Designing a minibinder for a termite retinitis pigmentosa GTPase regulator

Our target was the X-linked retinitis pigmentosa GTPase regulator of Zootermopsis nevadensis, possibly just one domain of it: MIRLSAGCISSAALTACGHVYVWGSNSGGQLGLPETNDSVLSPVLMPFDQQIVHISFGYYHTAFVTAGGEVFAFGNNFNGQLGLGVDVPQSVLPTRVTSLEGCVIRDVACGESHTAFITDAGSLYTCGEGRHGKLCSEQDNDNQLIPFKVTKFKGYTVQKVRMCGCTYLKIVSAQ

We started from this 65-residue helical minibinder: HREELKEILEEEAAEIEALLDSGPSPEEAISFIDSEPEELEGSPNFSPLSSFFSGLKEFIRKILE

The site was a set of strands and their neighboring loops. The binder's first helix ran along target residues I2 to C8 and reached Y59, E112 and G165, while its third helix covered target Y21, W23 and P43. Every complex here was modeled, and every binding outcome was computed rather than measured. Each design was compared with the parent sequence, meaning the best one so far.

We began with R2→F, E17→Y and L64→M. Binder R2 had met target Y59 and formed a salt bridge with E112, E17 had hydrogen-bonded to the target's L4 backbone, and L64 had rested on target I2. The prediction flagged a possible affinity loss. The complex could not be modeled reliably, so lost polar bonds were only a guess at the cause.

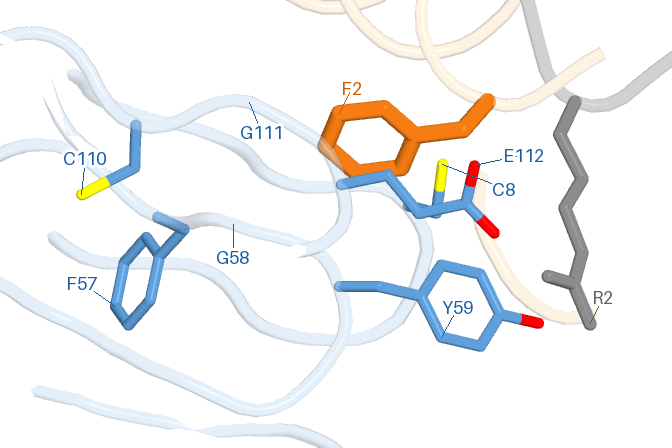
R2→F near target Y59 and E112, with the old side chain gray, the new one orange and target residues blue. Here and below, any dashes link polar atoms that lie close in one sampled model; some don't hold up in repeat predictions, and the text doesn't count them.

Next came D21→N and L56→V. Binder D21 had paired with target R3, and L56 had lain against target L4 and W23. The predicted strength of binding grew, and this became the parent sequence. N21 gave up the salt bridge but met target M1 and I2, hydrogen-bonding to the I2 backbone, while V56 kept the same partners. An amide can donate a hydrogen bond where a carboxylate cannot, which may have helped, though neither change was tested alone.

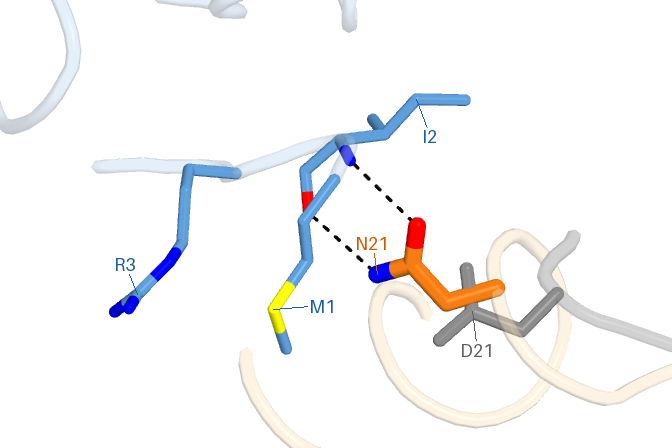
D21→N with target M1, I2 and R3.

We then made K6→R, P24→A and I63→E. Binder K6 had bonded to the target backbone at A6 and F57, P24 had made no lasting contact, and I63 had touched target Y21. The binder appeared, in the model, to bind more tightly, and all three changes were carried forward. R6 bonded to the backbone of target F57 and C110, and E63 added a hydrogen bond to target Y21. Arginine's branched tip suits a cluster of backbone carbonyls, but either residue could have contributed.

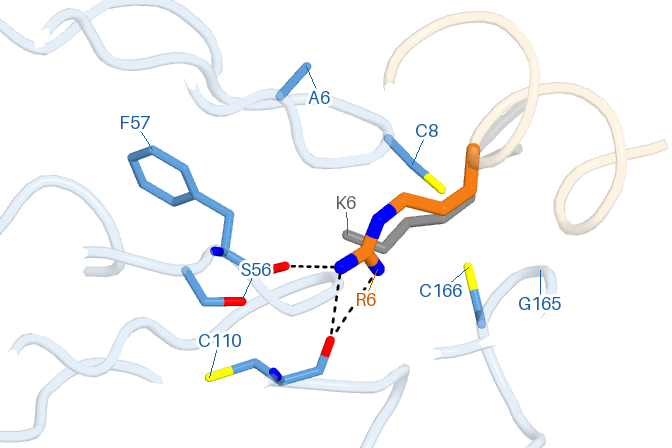
K6→R with target A6, F57, C110 and C166.

E7→D and E10→D shortened two acids. Binder E7 had grazed target C164 and G165, and E10 had paired with target R162. One would expect this design to bind about as tightly as the parent sequence, which we kept. Both aspartates only brushed the target, suggesting that the lost salt bridge had been worth little.

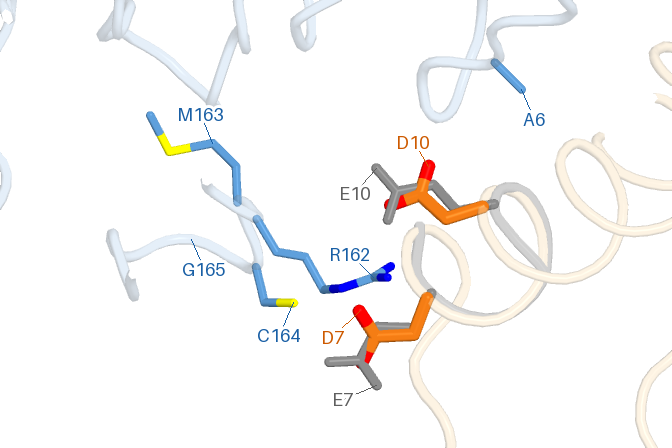
E7→D and E10→D near target R162, M163 and C164.

P37→I changed a second-helix residue that lay off the interface. Predicted binding was higher, and the change was kept. I37 also stayed clear of the target, so contacts did not explain this. Replacing a proline may have steadied the helix.

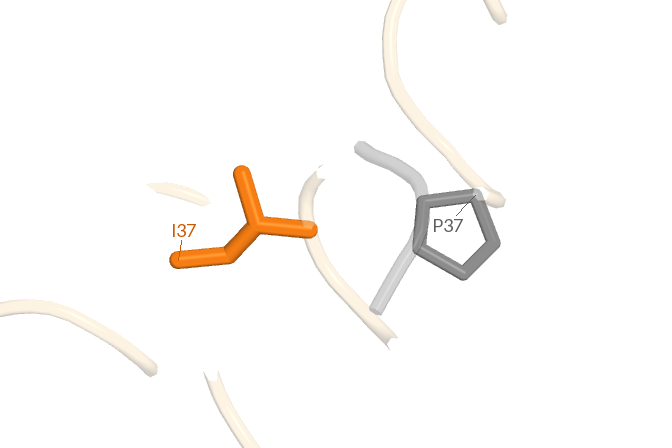
P37→I, with no target residue close enough to draw.

E3→Q and E7→M replaced two binder residues beside target G165. With these introduced, the computed affinity held steady, and the parent sequence stayed. Q3 kept the contact and M7 lost it, so neither negative charge seemed necessary.

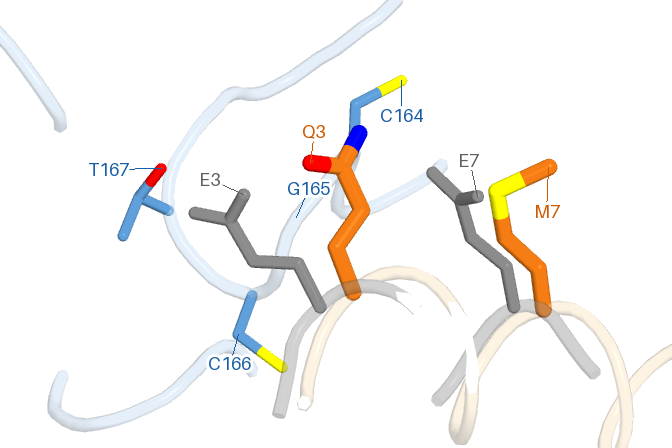
E3→Q and E7→M near target C164 to T167.

Then came R2→K and P48→I. Binder R2 had engaged target Y59 and E112, while P48 had skimmed target C8. The prediction flagged no real shift in affinity, and neither change was kept. I48 still only skimmed C8, and K2 let go of the target, implying that this salt bridge too was dispensable.

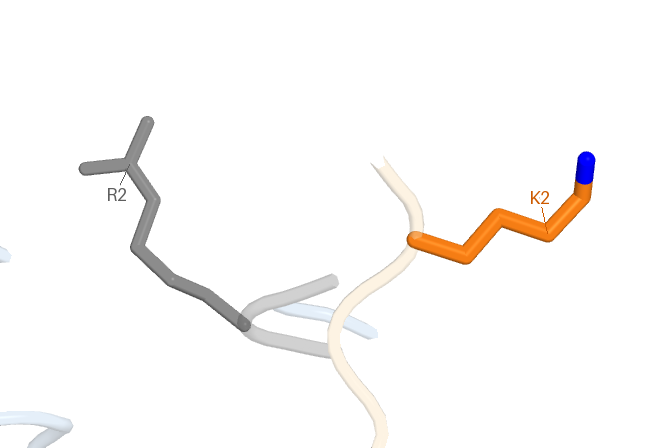
R2→K, with the old binder overlaid on the new pose and no target residue close enough to draw.

S51→Y, G55→V and V56→I all altered the third helix. Binder S51 had made a backbone hydrogen bond with target W23, G55 had grazed target W23 and P43, and V56 had met target L4 and W23. The predicted strength of binding shrank sharply. The larger side chains found contacts, Y51 with target L41 and V55 with S42, but binder L5 and L9 lost their hold on target C8 and A6, respectively. Added bulk under one helix may have lifted the other.

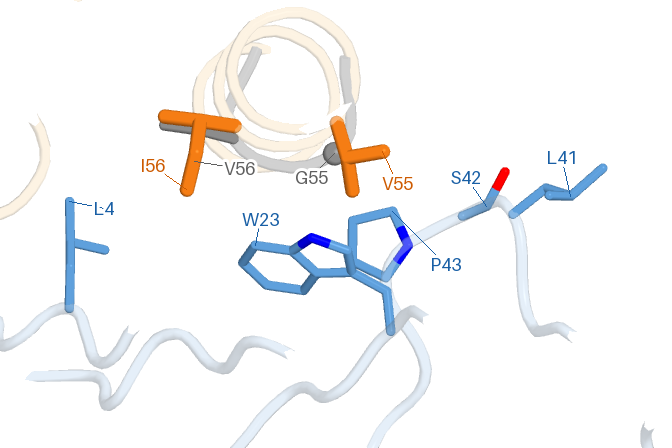
G55→V and V56→I with target L4, W23, S42 and P43.

L9→N changed a binder leucine that had covered target A6 and C8. The modeled binder appeared to bind less tightly. N9 gained a hydrogen bond to the target's G7 backbone but lost C8. That bond probably could not repay the cost of putting a polar group on a nonpolar patch.

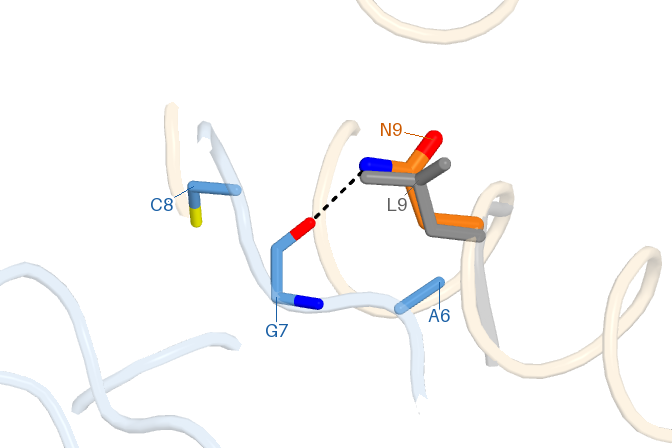
L9→N with target A6, G7 and C8.

We next tried E3→A, L40→N and S51→T. Binder E3 had touched target G165, L40 had been away from the target, and S51 had bonded to target W23. One would expect this design to bind just as tightly as the parent sequence, which remained in place. A3 and T51 preserved those interactions, which evidently did not need the original side chains.

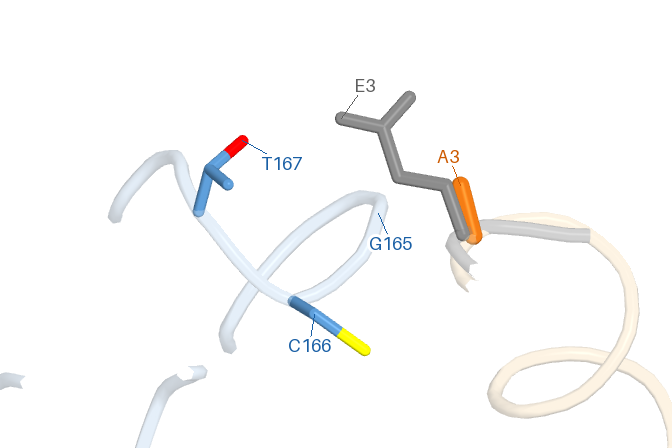
E3→A with target G165, C166 and T167.

E7→N, I16→W and E58→M followed. Binder E7 had met target G165, I16 had sat on target L4, and E58 had bonded to target S42 beside P43. Predicted binding was lower. N7 bonded to the G165 backbone, M58 stayed close but lost its hydrogen bond, and W16 hardly reached L4. The bulky ring may have fitted poorly, though it was not tested alone.

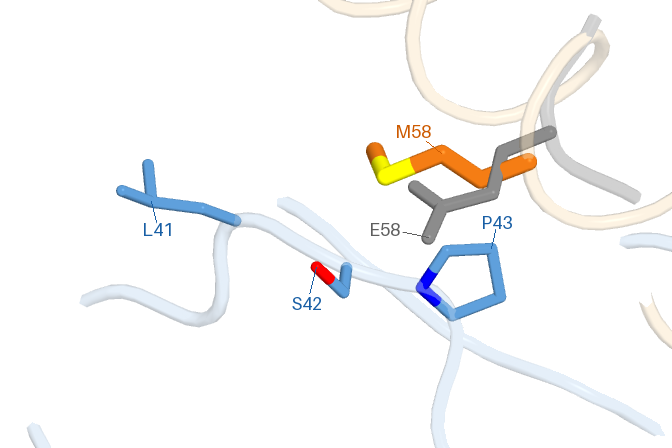
E58→M with target L41, S42 and P43.

Another design combined R2→V, R6→K and A13→L. Binder R2 had contacted target Y59 and E112, R6 had bonded to the target backbone at A6, F57 and C110, and binder A13 had faced target L4. With these introduced, the computed affinity fell steeply. V2 lost the salt bridge, K6 made none of those backbone bonds, and L13 spread onto target S5 and A6. Lysine had bonded there in earlier designs, so the larger L13 may have pushed the helix out of position.

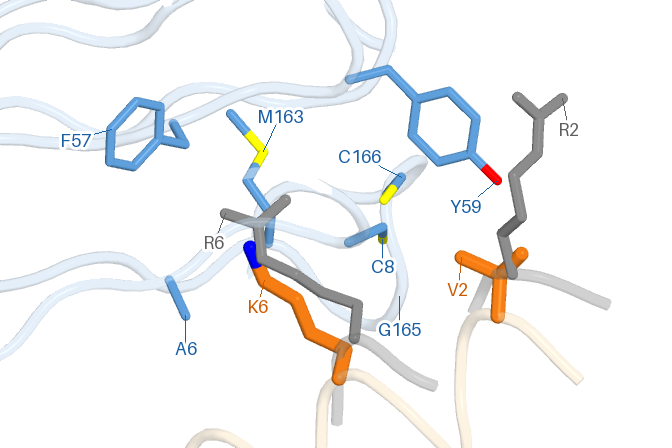
R6→K and R2→V near target F57, Y59, G165 and C166.

E3→S and E7→T returned to the binder pair beside target G165. The prediction flagged essentially unchanged affinity, and we kept the parent sequence. S3 retained the contact and T7 did not, again suggesting a tolerant edge.

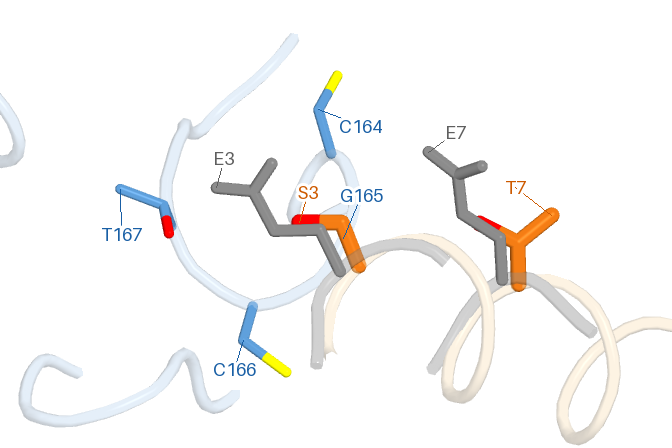
E3→S and E7→T near target C164 to T167.

L5→R and F52→Y replaced binder residues resting on target C8 and A6, respectively. The predicted strength of binding shrank greatly. R5 left the target, Y52 reached target S11 as well as A6, and binder L9 and V56 lost target C8 and L4. Added polarity probably disrupted this nonpolar cluster, through either change or both.

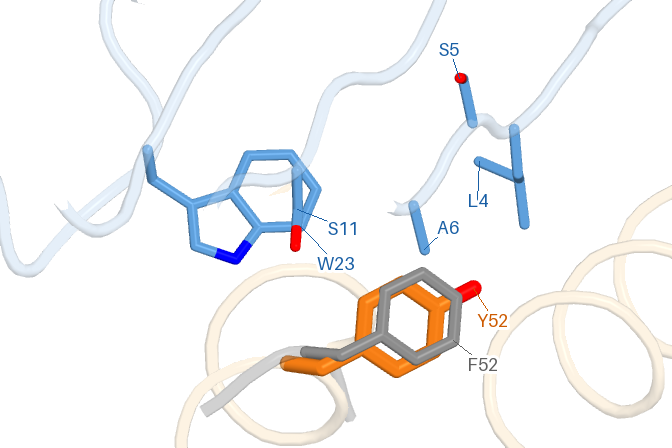
F52→Y with target L4, A6, S11 and W23.

F59→M changed a binder ring that had lain across target A13, T15 and Y21. In the model, the binder appeared to bind less tightly. M59 lost T15 and shifted toward target W23 and P43, while binder N21 and L64 lost their packing against target I2. A flexible chain seemingly filled this surface less well than a flat ring.

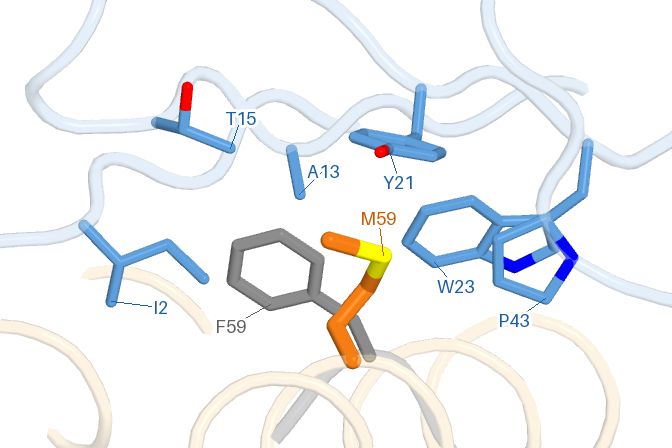
F59→M with target A13, T15, Y21, W23 and P43.

Then we made N21→Y, P48→K and E58→K. Binder N21 had met target M1 and bonded to I2, P48 had grazed target C8, and E58 had bonded to target S42. One would expect binding about as tight as before, so the parent sequence stood. The new tyrosine touched only M1, K48 reached target I9, and K58 still bonded to S42 despite its reversed charge. Gains and losses may have canceled.

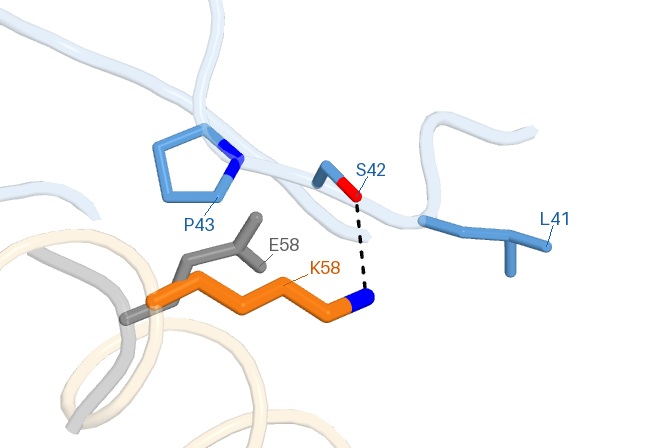
E58→K with target L41, S42 and P43.

P48→H, S51→T and K62→I came next. Binder P48 and K62 had only brushed target C8 and P43, respectively, and S51 had bonded to target W23. Predicted binding was higher, and this became the parent sequence. H48 met target I9, T51 kept the backbone bond, and I62 settled against target Y21. An I9 contact and T51 had each appeared in neutral designs, making the nonpolar I62 a plausible, though unproven, source of the gain.

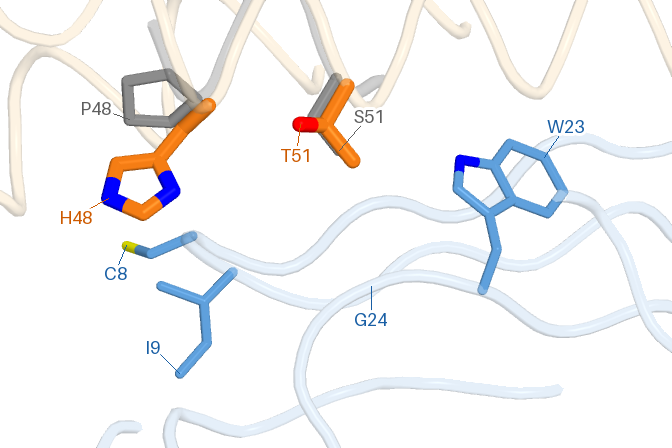
S51→T and P48→H with target C8, I9, W23 and G24.

S43→H altered a binder loop residue with no lasting target contact. The computed affinity held steady, and the change was left out. H43 also stayed off the interface, which likely explained the indifference.

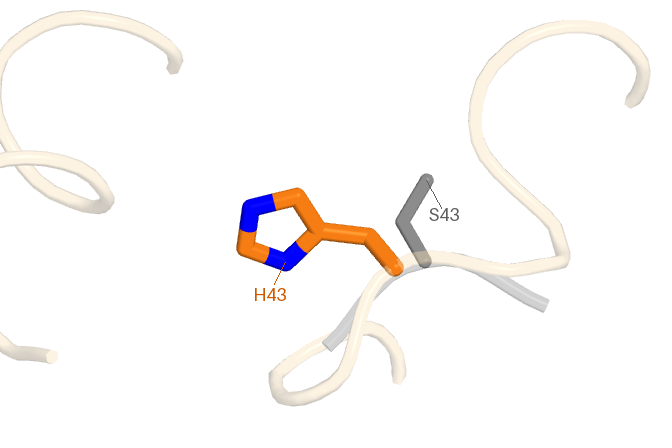
S43→H, with no target residue close enough to draw.

I16→W was also paired with F59→Y. Binder I16 had rested on target L4, and F59 on target I2, A13, T15 and Y21. The prediction flagged a possible affinity loss. Y59 in the binder kept the same partners, while W16 again made only glancing contact with L4. Its presence in two weaker designs cast suspicion on the tryptophan, although the new hydroxyl could also have cost something.

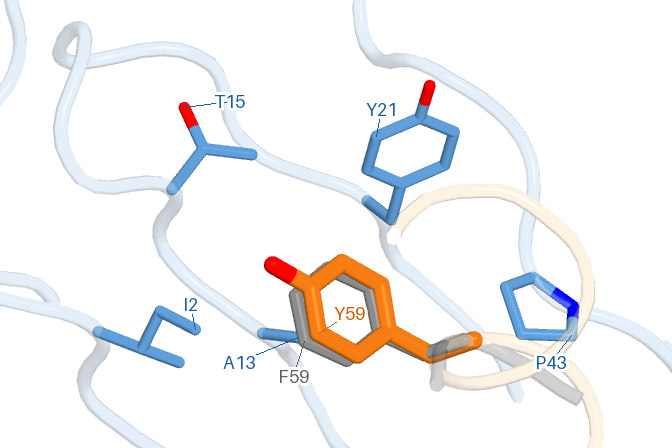
F59→Y with target I2, A13, T15 and Y21.

The best design overall carried K6→R, D21→N, P24→A, P37→I, P48→H, S51→T, L56→V, K62→I and I63→E. It had a confidently modeled interface and was predicted to bind far better than the start: HREELREILEEEAAEIEALLNSGASPEEAISFIDSEIEELEGSPNFSHLSTFFSGVKEFIRIELE

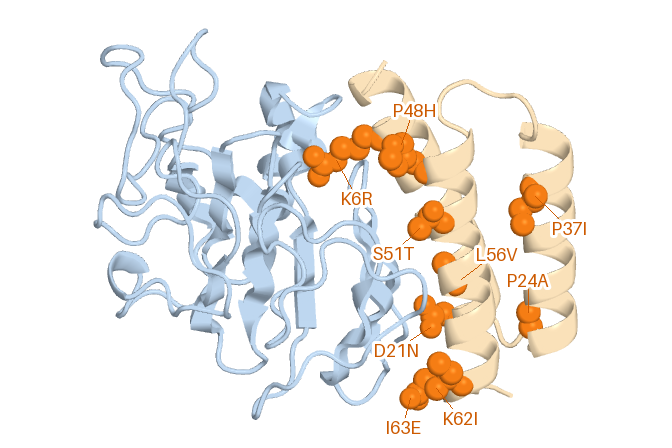
The final complex, with the target pale blue, the binder pale orange and side chains that differ from the start as orange spheres.

So what did this target want? The predictions favored a closely fitted nonpolar core: binder L5, L9 and F52 over target A6 and C8, binder A13, I16 and V56 against target L4, and the F59 ring beside target Y21. Single changes supported leucine over asparagine at 9, phenylalanine over methionine at 59, and isoleucine over proline at 37, away from the interface. Grouped changes favored hydrogen-bond donors for the target backbone at binder 6 and 21, with nonpolar I62 and hydrogen-bonding E63 at target Y21.

The predictions disfavored designs that added polarity at binder 5, 9 or 52, or bulk at 13, 16 or around 55, though most of these changes came in groups. Binder positions 3 and 7 were forgiving, and the salt bridges at the rim looked expendable. Extra contacts alone were no guarantee of better predicted binding, particularly when the nonpolar core lost its own.